# A helical minibinder against a DinB superfamily protein

Target, a DinB superfamily protein from Actinomycetes (possibly a single domain): MADEKSTLLSFLHAQRAVVLAILDGLGEDALATAVLPSGWTPLGMVEHLGYAERHWFQEVVTGTADPVSWPDDDHEPLRTPRSPEVVFAFYREQCRRSDEIFAATPLSAPLKTPTPLTGDLRGVALHMIEETARHAGHLDVARELLDGRTGLGPR

Starting binder, 74 residues: MNLSSEEIDELLEEMKKILKEGKKILKELRKGKKEFVKKNKDKKESKEAKRAYREARFAYIDFMFAYDDLAAQR

The two are predicted to dock like this:
Amino acid sequence: MADEKSTLLSFLHAQRAVVLAILDGLGEDALATAVLPSGWTPLGMVEHLGYAERHWFQEVVTGTADPVSWPDDDHEPLRTPRSPEVVFAFYREQCRRSDEIFAATPLSAPLKTPTPLTGDLRGVALHMIEETARHAGHLDVARELLDGRTGLGPR
Amino acid sequence: MNLSSEEIDELLEEMKKILKEGKKILKELRKGKKEFVKKNKDKKESKEAKRAYREARFAYIDFMFAYDDLAAQR
Repeated sequence: MADEKSTLLSFLHAQRAVVLAILDGLGEDALATAVLPSGWTPLGMVEHLGYAERHWFQEVVTGTADPVSWPDDDHEPLRTPRSPEVVFAFYREQCRRSDEIFAATPLSAPLKTPTPLTGDLRGVALHMIEETARHAGHLDVARELLDGRTGLGPR
Repeated sequence: MNLSSEEIDELLEEMKKILKEGKKILKELRKGKKEFVKKNKDKKESKEAKRAYREARFAYIDFMFAYDDLAAQR
């Protein structure tokens, strides 16, 4: 029987995997194309999710990451001039660091950097699962609009 | 309480205006942050300016998704 900590991590890993699977096979041009009204791109979303991983685990839980902006913060939100290779590497590295922090930290541990959202690692993990799953849903819609890949078929 | 199609359209139009204005505000905040960081070599104060801009940027991003979520209800 899995304990609570391993169950939370399993759900987070599953959502990260869904994000990557939805984007699998998209070319660089498609990854940089906005198809929803607010103007975000799939690649910009991956960068955002990497930034969210860094913020919640490295800034909020441990306080080890500087709160300064990501180096490309000067571009428009959820649009990135960086290559897919750079952005996916960034996302994977932040996820790896999150997993190290999660493994080393008790679920009830207080947060180094206070937030009104939650008081401990348990809440941070739940939020990250929620945010990643929500954005996987956004990516699913964008993928269908870009090339028709879904359970519904081409348009 | 369910919104009518017309009420949703009206909300979307208002939110679109807010997004347009919010983008302008973010551009101005980014310029101000850059100028402040450039003039203030003290790293602590520069970090605070960067954090304030990041918080505004996150708020704008949250609003982008709220807009898309409402639009999907149509």

The binder rested mainly on its second helix. Its hydrophobic residues covered target Trp40, Met45, His48, Pro77 and Leu78, while basic residues from both helices faced an acidic stretch including target Glu59, Asp66, Asp74 and Glu76. Every structure and every effect on binding described here came from computational prediction, not measurement.

## The acidic rim and the hydrophobic patch

The first mutant, p.Leu19Ile, changed a first-helix leucine that grazed target Ser38. It was predicted to be damaging, and the starting design remained the running best. Ile19 made no stable contact, and binder Met64 lost target Trp40. The branch near isoleucine's backbone may have disturbed the binder's own packing.

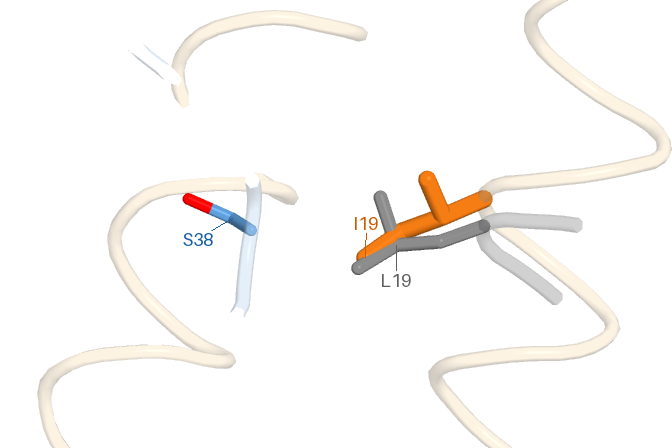
p.Leu19Ile beside target Ser38, with the old side chain gray, the new one orange and target residues blue. Each close-up shows one of several predicted models, with close polar atoms joined by dashes; the discussion ignores those that don't recur across predictions.

Next came p.Lys47Arg and p.Lys50Arg. Lys47 had formed a salt bridge with target Asp66, and Lys50 had leaned on target Val68. The pair gave a predicted gain and became the running best. Arg47 lay against target Glu59 and hydrogen-bonded to the Ala65 backbone, while Arg50 met target Pro67 and paired with Asp72. Arginine's reach and multiple hydrogen-bond donors plausibly suited this acidic rim, though neither mutation was tested alone.

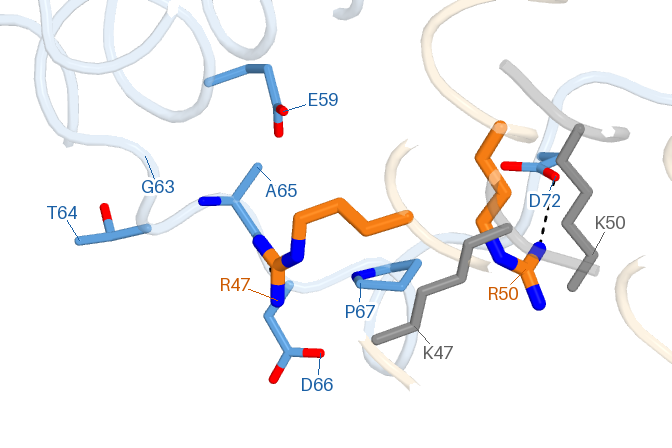
p.Lys47Arg and p.Lys50Arg near target Glu59, Ala65, Asp66, Pro67 and Asp72.

The mutations p.Arg50His and p.Ala71Ile replaced that new Arg50 and an alanine at the edge of target Pro37. This mutant was predicted to be deleterious and was dropped. Ile71 packed against Pro37, and His50 kept Pro67 but not the Asp72 salt bridge. A shorter, largely neutral side chain may have served the rim less well.

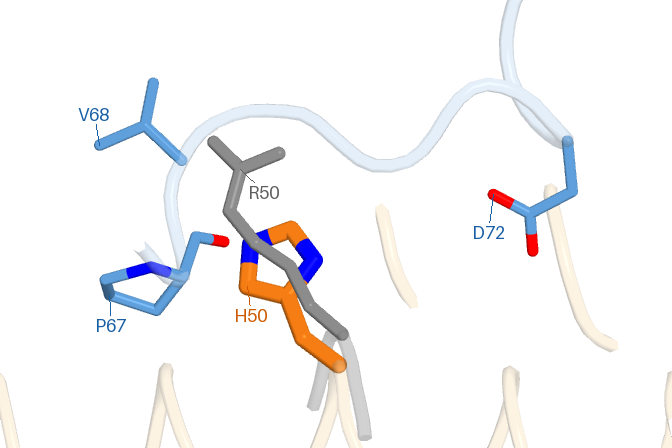
p.Arg50His near target Pro67, Val68 and Asp72.

On its own, p.Phe65Leu altered a ring seated among target Trp40, Met45, Leu78, His135 and His138. It was predicted to be advantageous and was carried forward. Leu65 kept all those partners except His135, and binder Arg30, Lys33 and Tyr53 engaged target Asp73. The smaller hydrophobic side chain probably fitted the pocket better and let the helices settle.

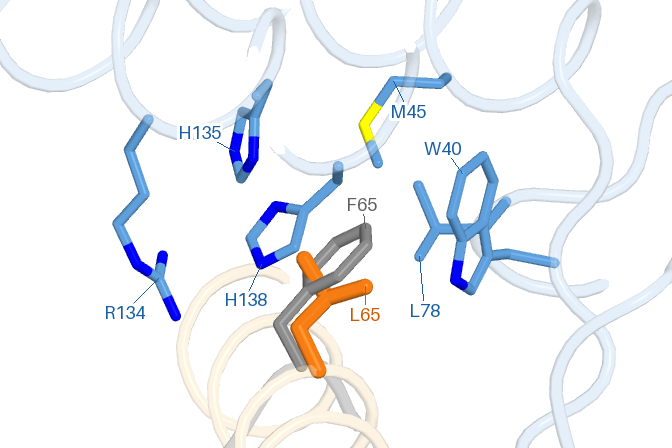
p.Phe65Leu among target Trp40, Met45, Leu78, Arg134, His135 and His138.

Another mutant combined p.Arg47Tyr and p.Met64Trp. Arg47 had held target Glu59 by a salt bridge and also bound the Ala65 backbone; Met64 had rested on target Ser38 and Leu78. The result was a predicted loss, leaving the running best unchanged. Trp64 spread onto target Gly39, Trp40 and Pro77, but Tyr47 offered Glu59 only a hydrogen bond, and binder Arg51 and Arg54 left target His55. Either the missing charge or the added bulk could have been responsible.

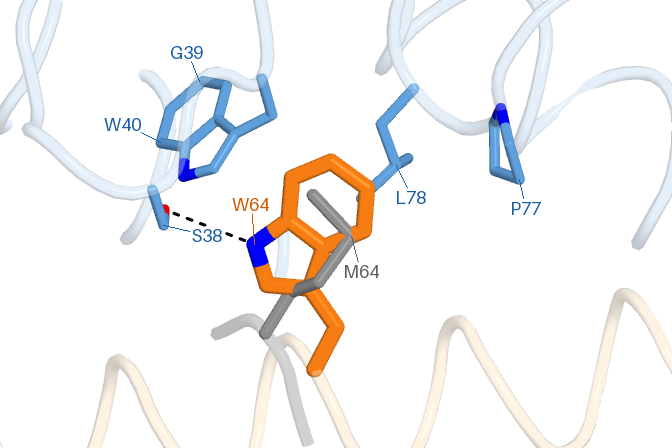
p.Met64Trp against target Ser38, Gly39, Trp40, Pro77 and Leu78.

## The target loop from Asp72 to Leu78 and its surroundings

With p.Arg47Lys came p.Arg57Lys, at an arginine that lay on target Pro77 and hydrogen-bonded to the backbones of Asp72 and His75. The pair was predicted to be neutral and was not retained. Lys47 only brushed target Gly63, whereas Lys57 kept Pro77 and His75 and formed a salt bridge with Asp73. Both positions stayed positive, and opposing effects may have cancelled.

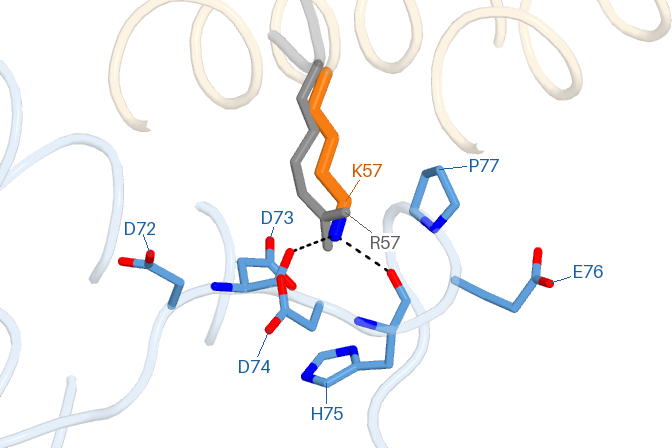
p.Arg57Lys along the target loop from Asp72 to Pro77.

The combination of p.Leu26Met, p.Arg30Val and p.Leu65Phe changed a leucine grazing target Pro77, an arginine bonded to the target Asp73 backbone, and the pocket leucine. It was predicted to be severely damaging and was discarded. Met26 had no stable partner, Val30 touched Asp73 without the hydrogen bond, and Phe65 regained target His135. Reversing an earlier predicted gain likely contributed, although the first-helix mutations could have added to the loss.

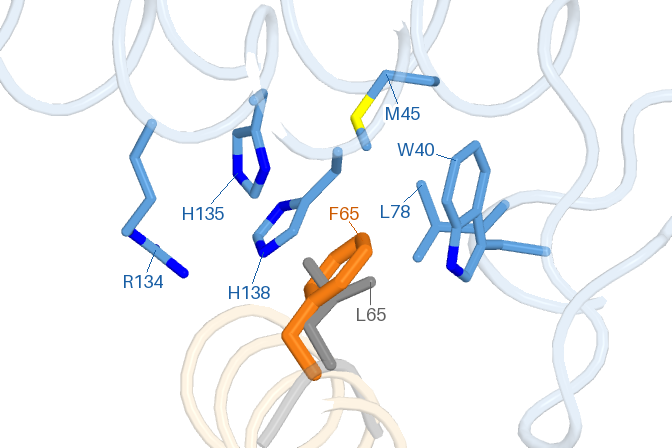
p.Leu65Phe in the pocket of target Trp40, Met45, Leu78, His135 and His138.

In the mutant with p.Lys34Gln and p.Ile61Val, the original lysine had skimmed target Asp73, and the isoleucine had covered target His48, Pro77 and Leu78. These mutations were predicted to be tolerated, without displacing the running best. Gln34 remained marginal, and Val61 gave up only Pro77. A slightly smaller aliphatic residue apparently sufficed there.

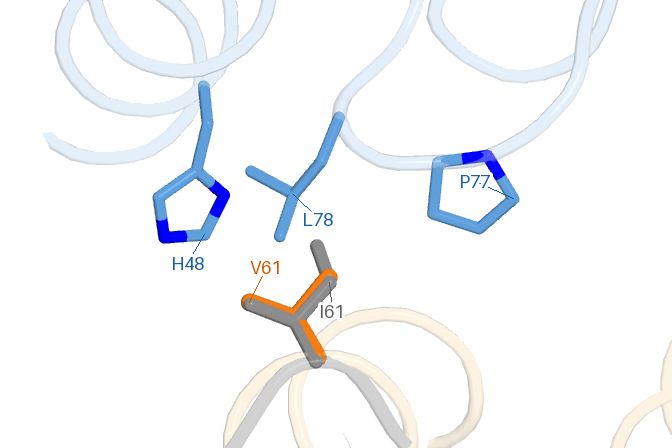
p.Ile61Val beside target His48, Pro77 and Leu78.

The mutations p.Arg54Lys and p.Arg57Thr were then made together. Arg54 had bound target His55 and Asp72, and Arg57 had gripped the loop backbone beside target Pro77. A predicted loss followed, and neither was kept. Lys54 retained His55 but switched its salt bridge to target Glu59, where binder Arg47 and Arg51 lost their packing. Thr57 touched only Pro77, so removing a charge beside the acidic loop was one possible cause.

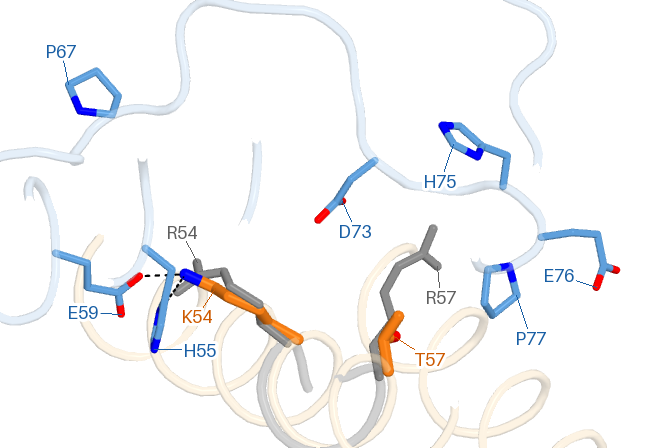
p.Arg54Lys and p.Arg57Thr near target His55, Glu59, Asp73, His75 and Pro77.

Aromatic side chains went in with p.Arg57Tyr, p.Tyr60Phe and p.Asp62Trp. Tyr60 had shared target Pro77 with Arg57, while Asp62 had paired with target Arg134 close to the like-charged Glu131. The mutant was predicted to be deleterious and was set aside. Tyr57 and Phe60 both met Pro77, Tyr57 bonded to the target Leu78 backbone, and Trp62 covered Glu131, Arg134 and His135. The new packing perhaps failed to repay the lost salt bridge and the missing charge at position 57.

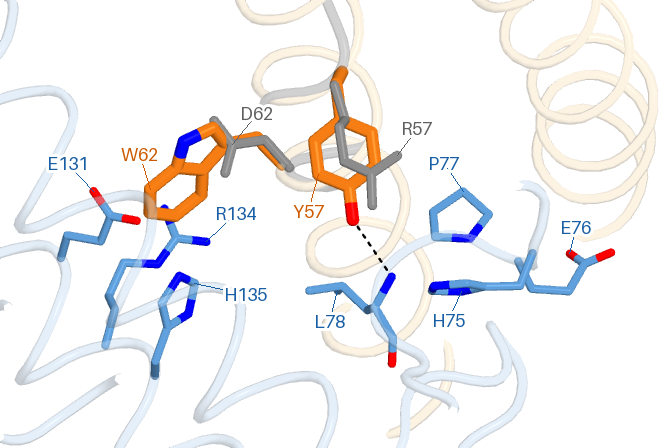
p.Arg57Tyr and p.Asp62Trp with target Pro77, Leu78, Glu131, Arg134 and His135.

## Along the second helix

One mutant joined p.Arg51Lys, p.Glu55Pro and p.Met64Phe. Arg51 had spanned target His55, Glu59 and Thr113, binder Glu55 had just reached target His55, and Met64 had lain on target Ser38 and Leu78. The predicted loss was large, and the mutant was rejected. No reliable binding arrangement emerged, so its contacts could not be read. Proline, which lacks the amide hydrogen a helix needs, was a likely cause, though it was not isolated.

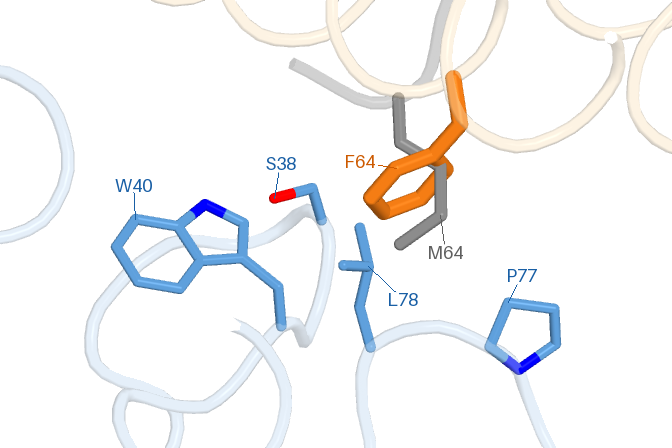
p.Met64Phe with target Ser38, Trp40, Pro77 and Leu78.

The mutation p.Arg57Tyr returned alongside p.Tyr67Arg, replacing the loop-binding arginine and a tyrosine resting on target Pro37. This was predicted to be strongly deleterious, and the running best stood. Tyr57 touched only target Pro77, and Arg67 found no lasting partner. Losing a ring against proline may have compounded the loss of charge beside the loop.

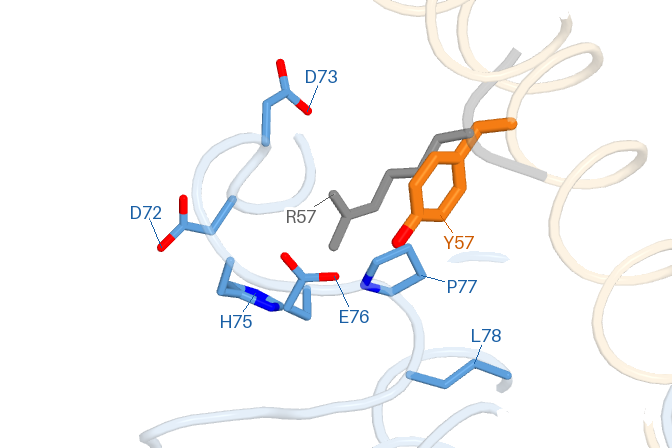
p.Arg57Tyr near target Asp72, Asp73, His75, Glu76, Pro77 and Leu78.

Next, p.Arg57Asn removed the same arginine, while p.Phe58Tyr added a hydroxyl to a ring lying on target His48 and His55. The pair was predicted to be damaging and went no further. Asn57 kept only target Pro77, Tyr58 kept only His48, and binder Arg51 lost its packing on target His55, Glu59 and Thr113. The hydroxyl may have fitted poorly, but position 57 was again uncharged, so the cause was ambiguous.

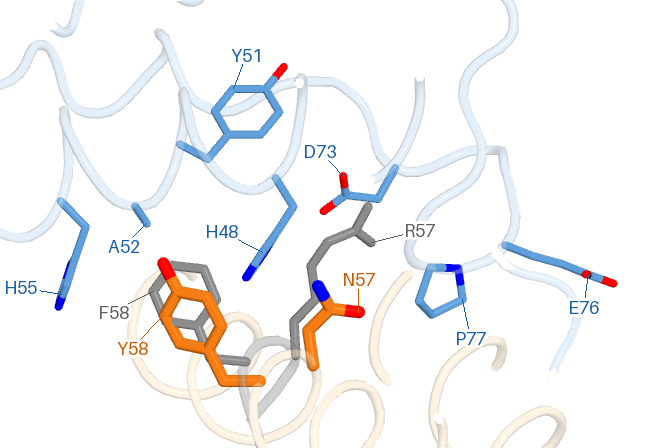
p.Phe58Tyr and p.Arg57Asn near target His48, Tyr51, Ala52, His55 and Pro77.

A further mutant carried p.Glu13Lys, p.Ser46Asn and p.Arg57Lys. Of the residues replaced, only Arg57 had steadily touched the target, at Pro77 and the nearby backbone. The mutant was predicted to be beneficial and became the running best. Lys13 and Asn46 made no stable contacts, and Lys57 kept just Pro77. Elsewhere, binder Arg47 reached target Thr113, binder Phe58 met target Ala52, and binder Asp62 no longer sat close to target Glu131. The mutated residues' own contacts did not explain the gain; a more positive binder facing an acidic surface was one possibility.

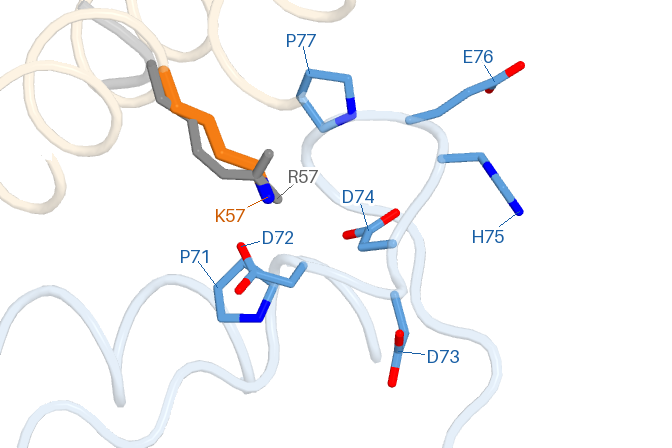
p.Arg57Lys beside the target loop from Pro71 to Pro77.

## The first helix and the edges of the site

Near the binder's N terminus, p.Ser4Thr changed a loop residue with no stable target contact. It was predicted to be neutral and was not adopted. Thr4 also stayed clear of the target, consistent with a position that mattered little.

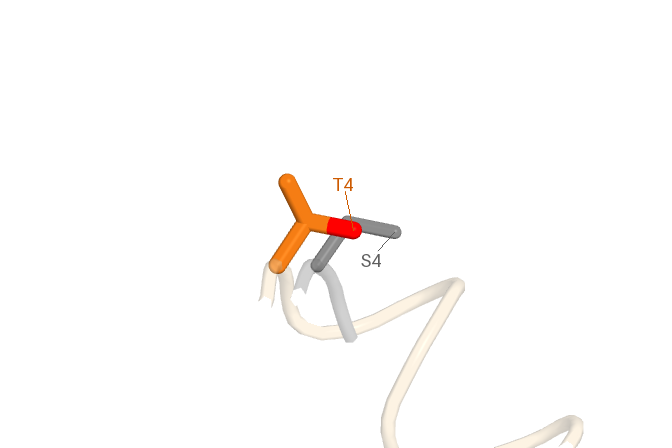
p.Ser4Thr, with no target residue close enough to be drawn.

The mutations p.Ser5Lys, p.Glu55Val and p.Tyr60Leu replaced a serine without target contacts, a glutamate against target His55 and a tyrosine against target Pro77. They were predicted to be tolerated but were not kept. Lys5 found no partner, and Val55 and Leu60 only grazed theirs. Binder Leu26 now packed on Pro77, possibly making up for the missing ring.

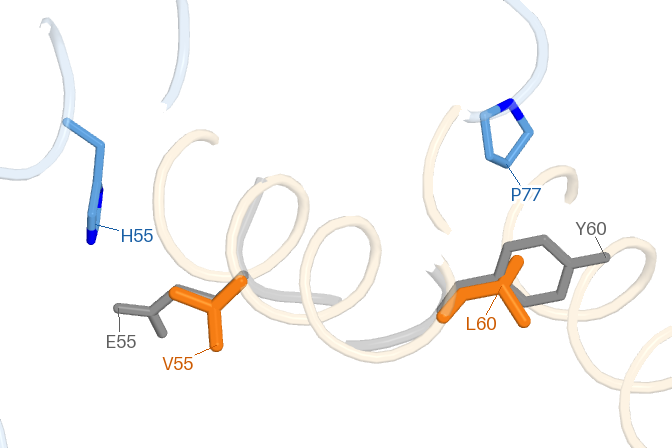
p.Tyr60Leu and p.Glu55Val with target Pro77 and His55.

The mutation p.Tyr60Leu, at the same Pro77 contact, was also tried with p.Ile25Leu and p.Ala49Val, both at positions lacking stable target contacts. The predicted effect was again neutral, and the running best was retained. Leu25 and Val49 stayed off the target. As before, binder Leu26 moved onto Pro77 and binder Lys23 lost its salt bridge to target Glu76, suggesting that these edge contacts could be traded.

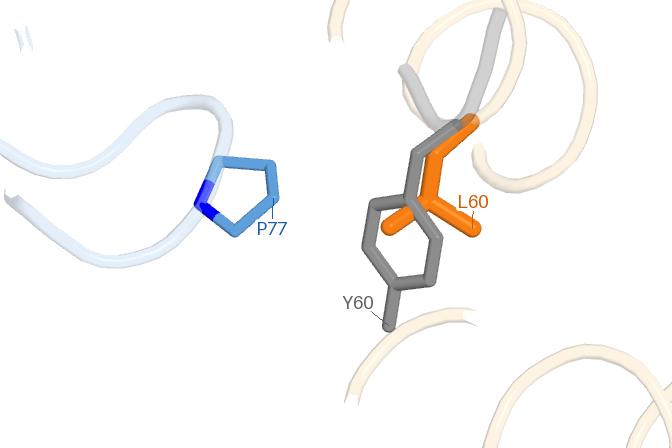
p.Tyr60Leu beside target Pro77.

The mutant with p.Leu26Trp, p.Arg30Tyr and p.Arg47Gln changed a leucine near target Pro77, an arginine against target Asp73, and the arginine holding target Glu59 and Thr113. It produced a predicted loss and was dropped. Trp26 and Tyr30 spread across the target loop, touching Asp72, Asp73, Asp74, Glu76 and Pro77, while Gln47 scarcely reached Glu59. Broader aromatic contact probably could not replace positive charge on this acidic surface.

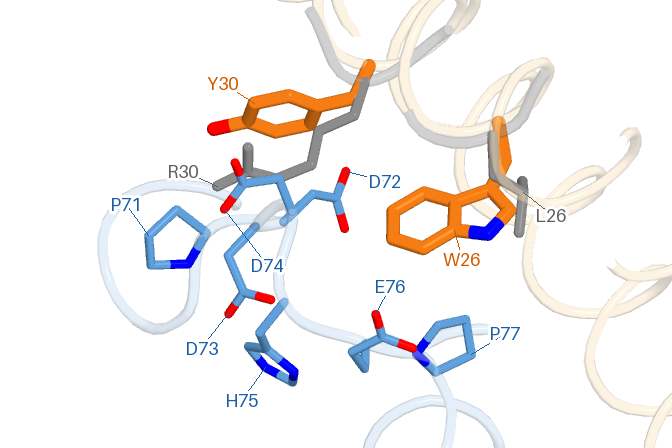
p.Arg30Tyr and p.Leu26Trp along the target loop from Pro71 to Pro77.

## The resulting design and the target's preferences

The best design overall carried p.Glu13Lys, p.Ser46Asn, p.Lys47Arg, p.Lys50Arg, p.Arg57Lys and p.Phe65Leu. It showed a large predicted gain over the start, with a confidently modelled interface.

Final binder: MNLSSEEIDELLKEMKKILKEGKKILKELRKGKKEFVKKNKDKKENREARRAYREAKFAYIDFMLAYDDLAAQR

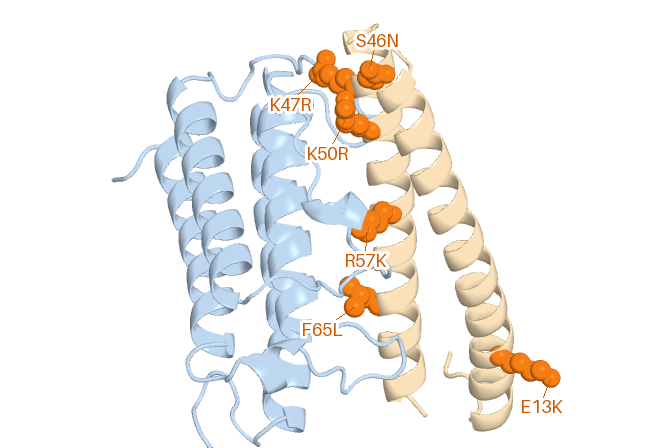
The final complex, with the target pale blue, the binder pale orange and side chains that differ from the start as orange spheres.

The predictions favored a second helix with a moderately sized hydrophobic center. Binder position 65 preferred leucine to phenylalanine in the pocket of target Trp40, Met45, Leu78 and His138, the only gain traced to a single mutation. Around it, binder Phe58 covered target His48 and His55, isoleucine or valine at 61 covered target His48 and Leu78, Met64 met target Ser38, and Tyr67 met target Pro37. Binder Asp68 hydrogen-bonded to target Ser38 and Trp40, and binder Asp69 paired with target Arg134, though neither aspartate was varied.

Along the acidic rim, the predictions favored positive side chains: arginines at binder positions 47, 50, 51 and 54 facing target His55, Glu59 and Pro67, and basic residues at 30 and 57 beside the Asp72–Pro77 loop. Binder positions 55 and 60 accepted valine and leucine, respectively. Every mutant that removed the charge at 30, 47, 50 or 57, put an aromatic ring at 64, or placed proline in the second helix showed a predicted loss. These changes always came with others, so they were grounds for caution rather than isolated causes. Covering more of the target with bulky rings did not in itself bring a predicted gain.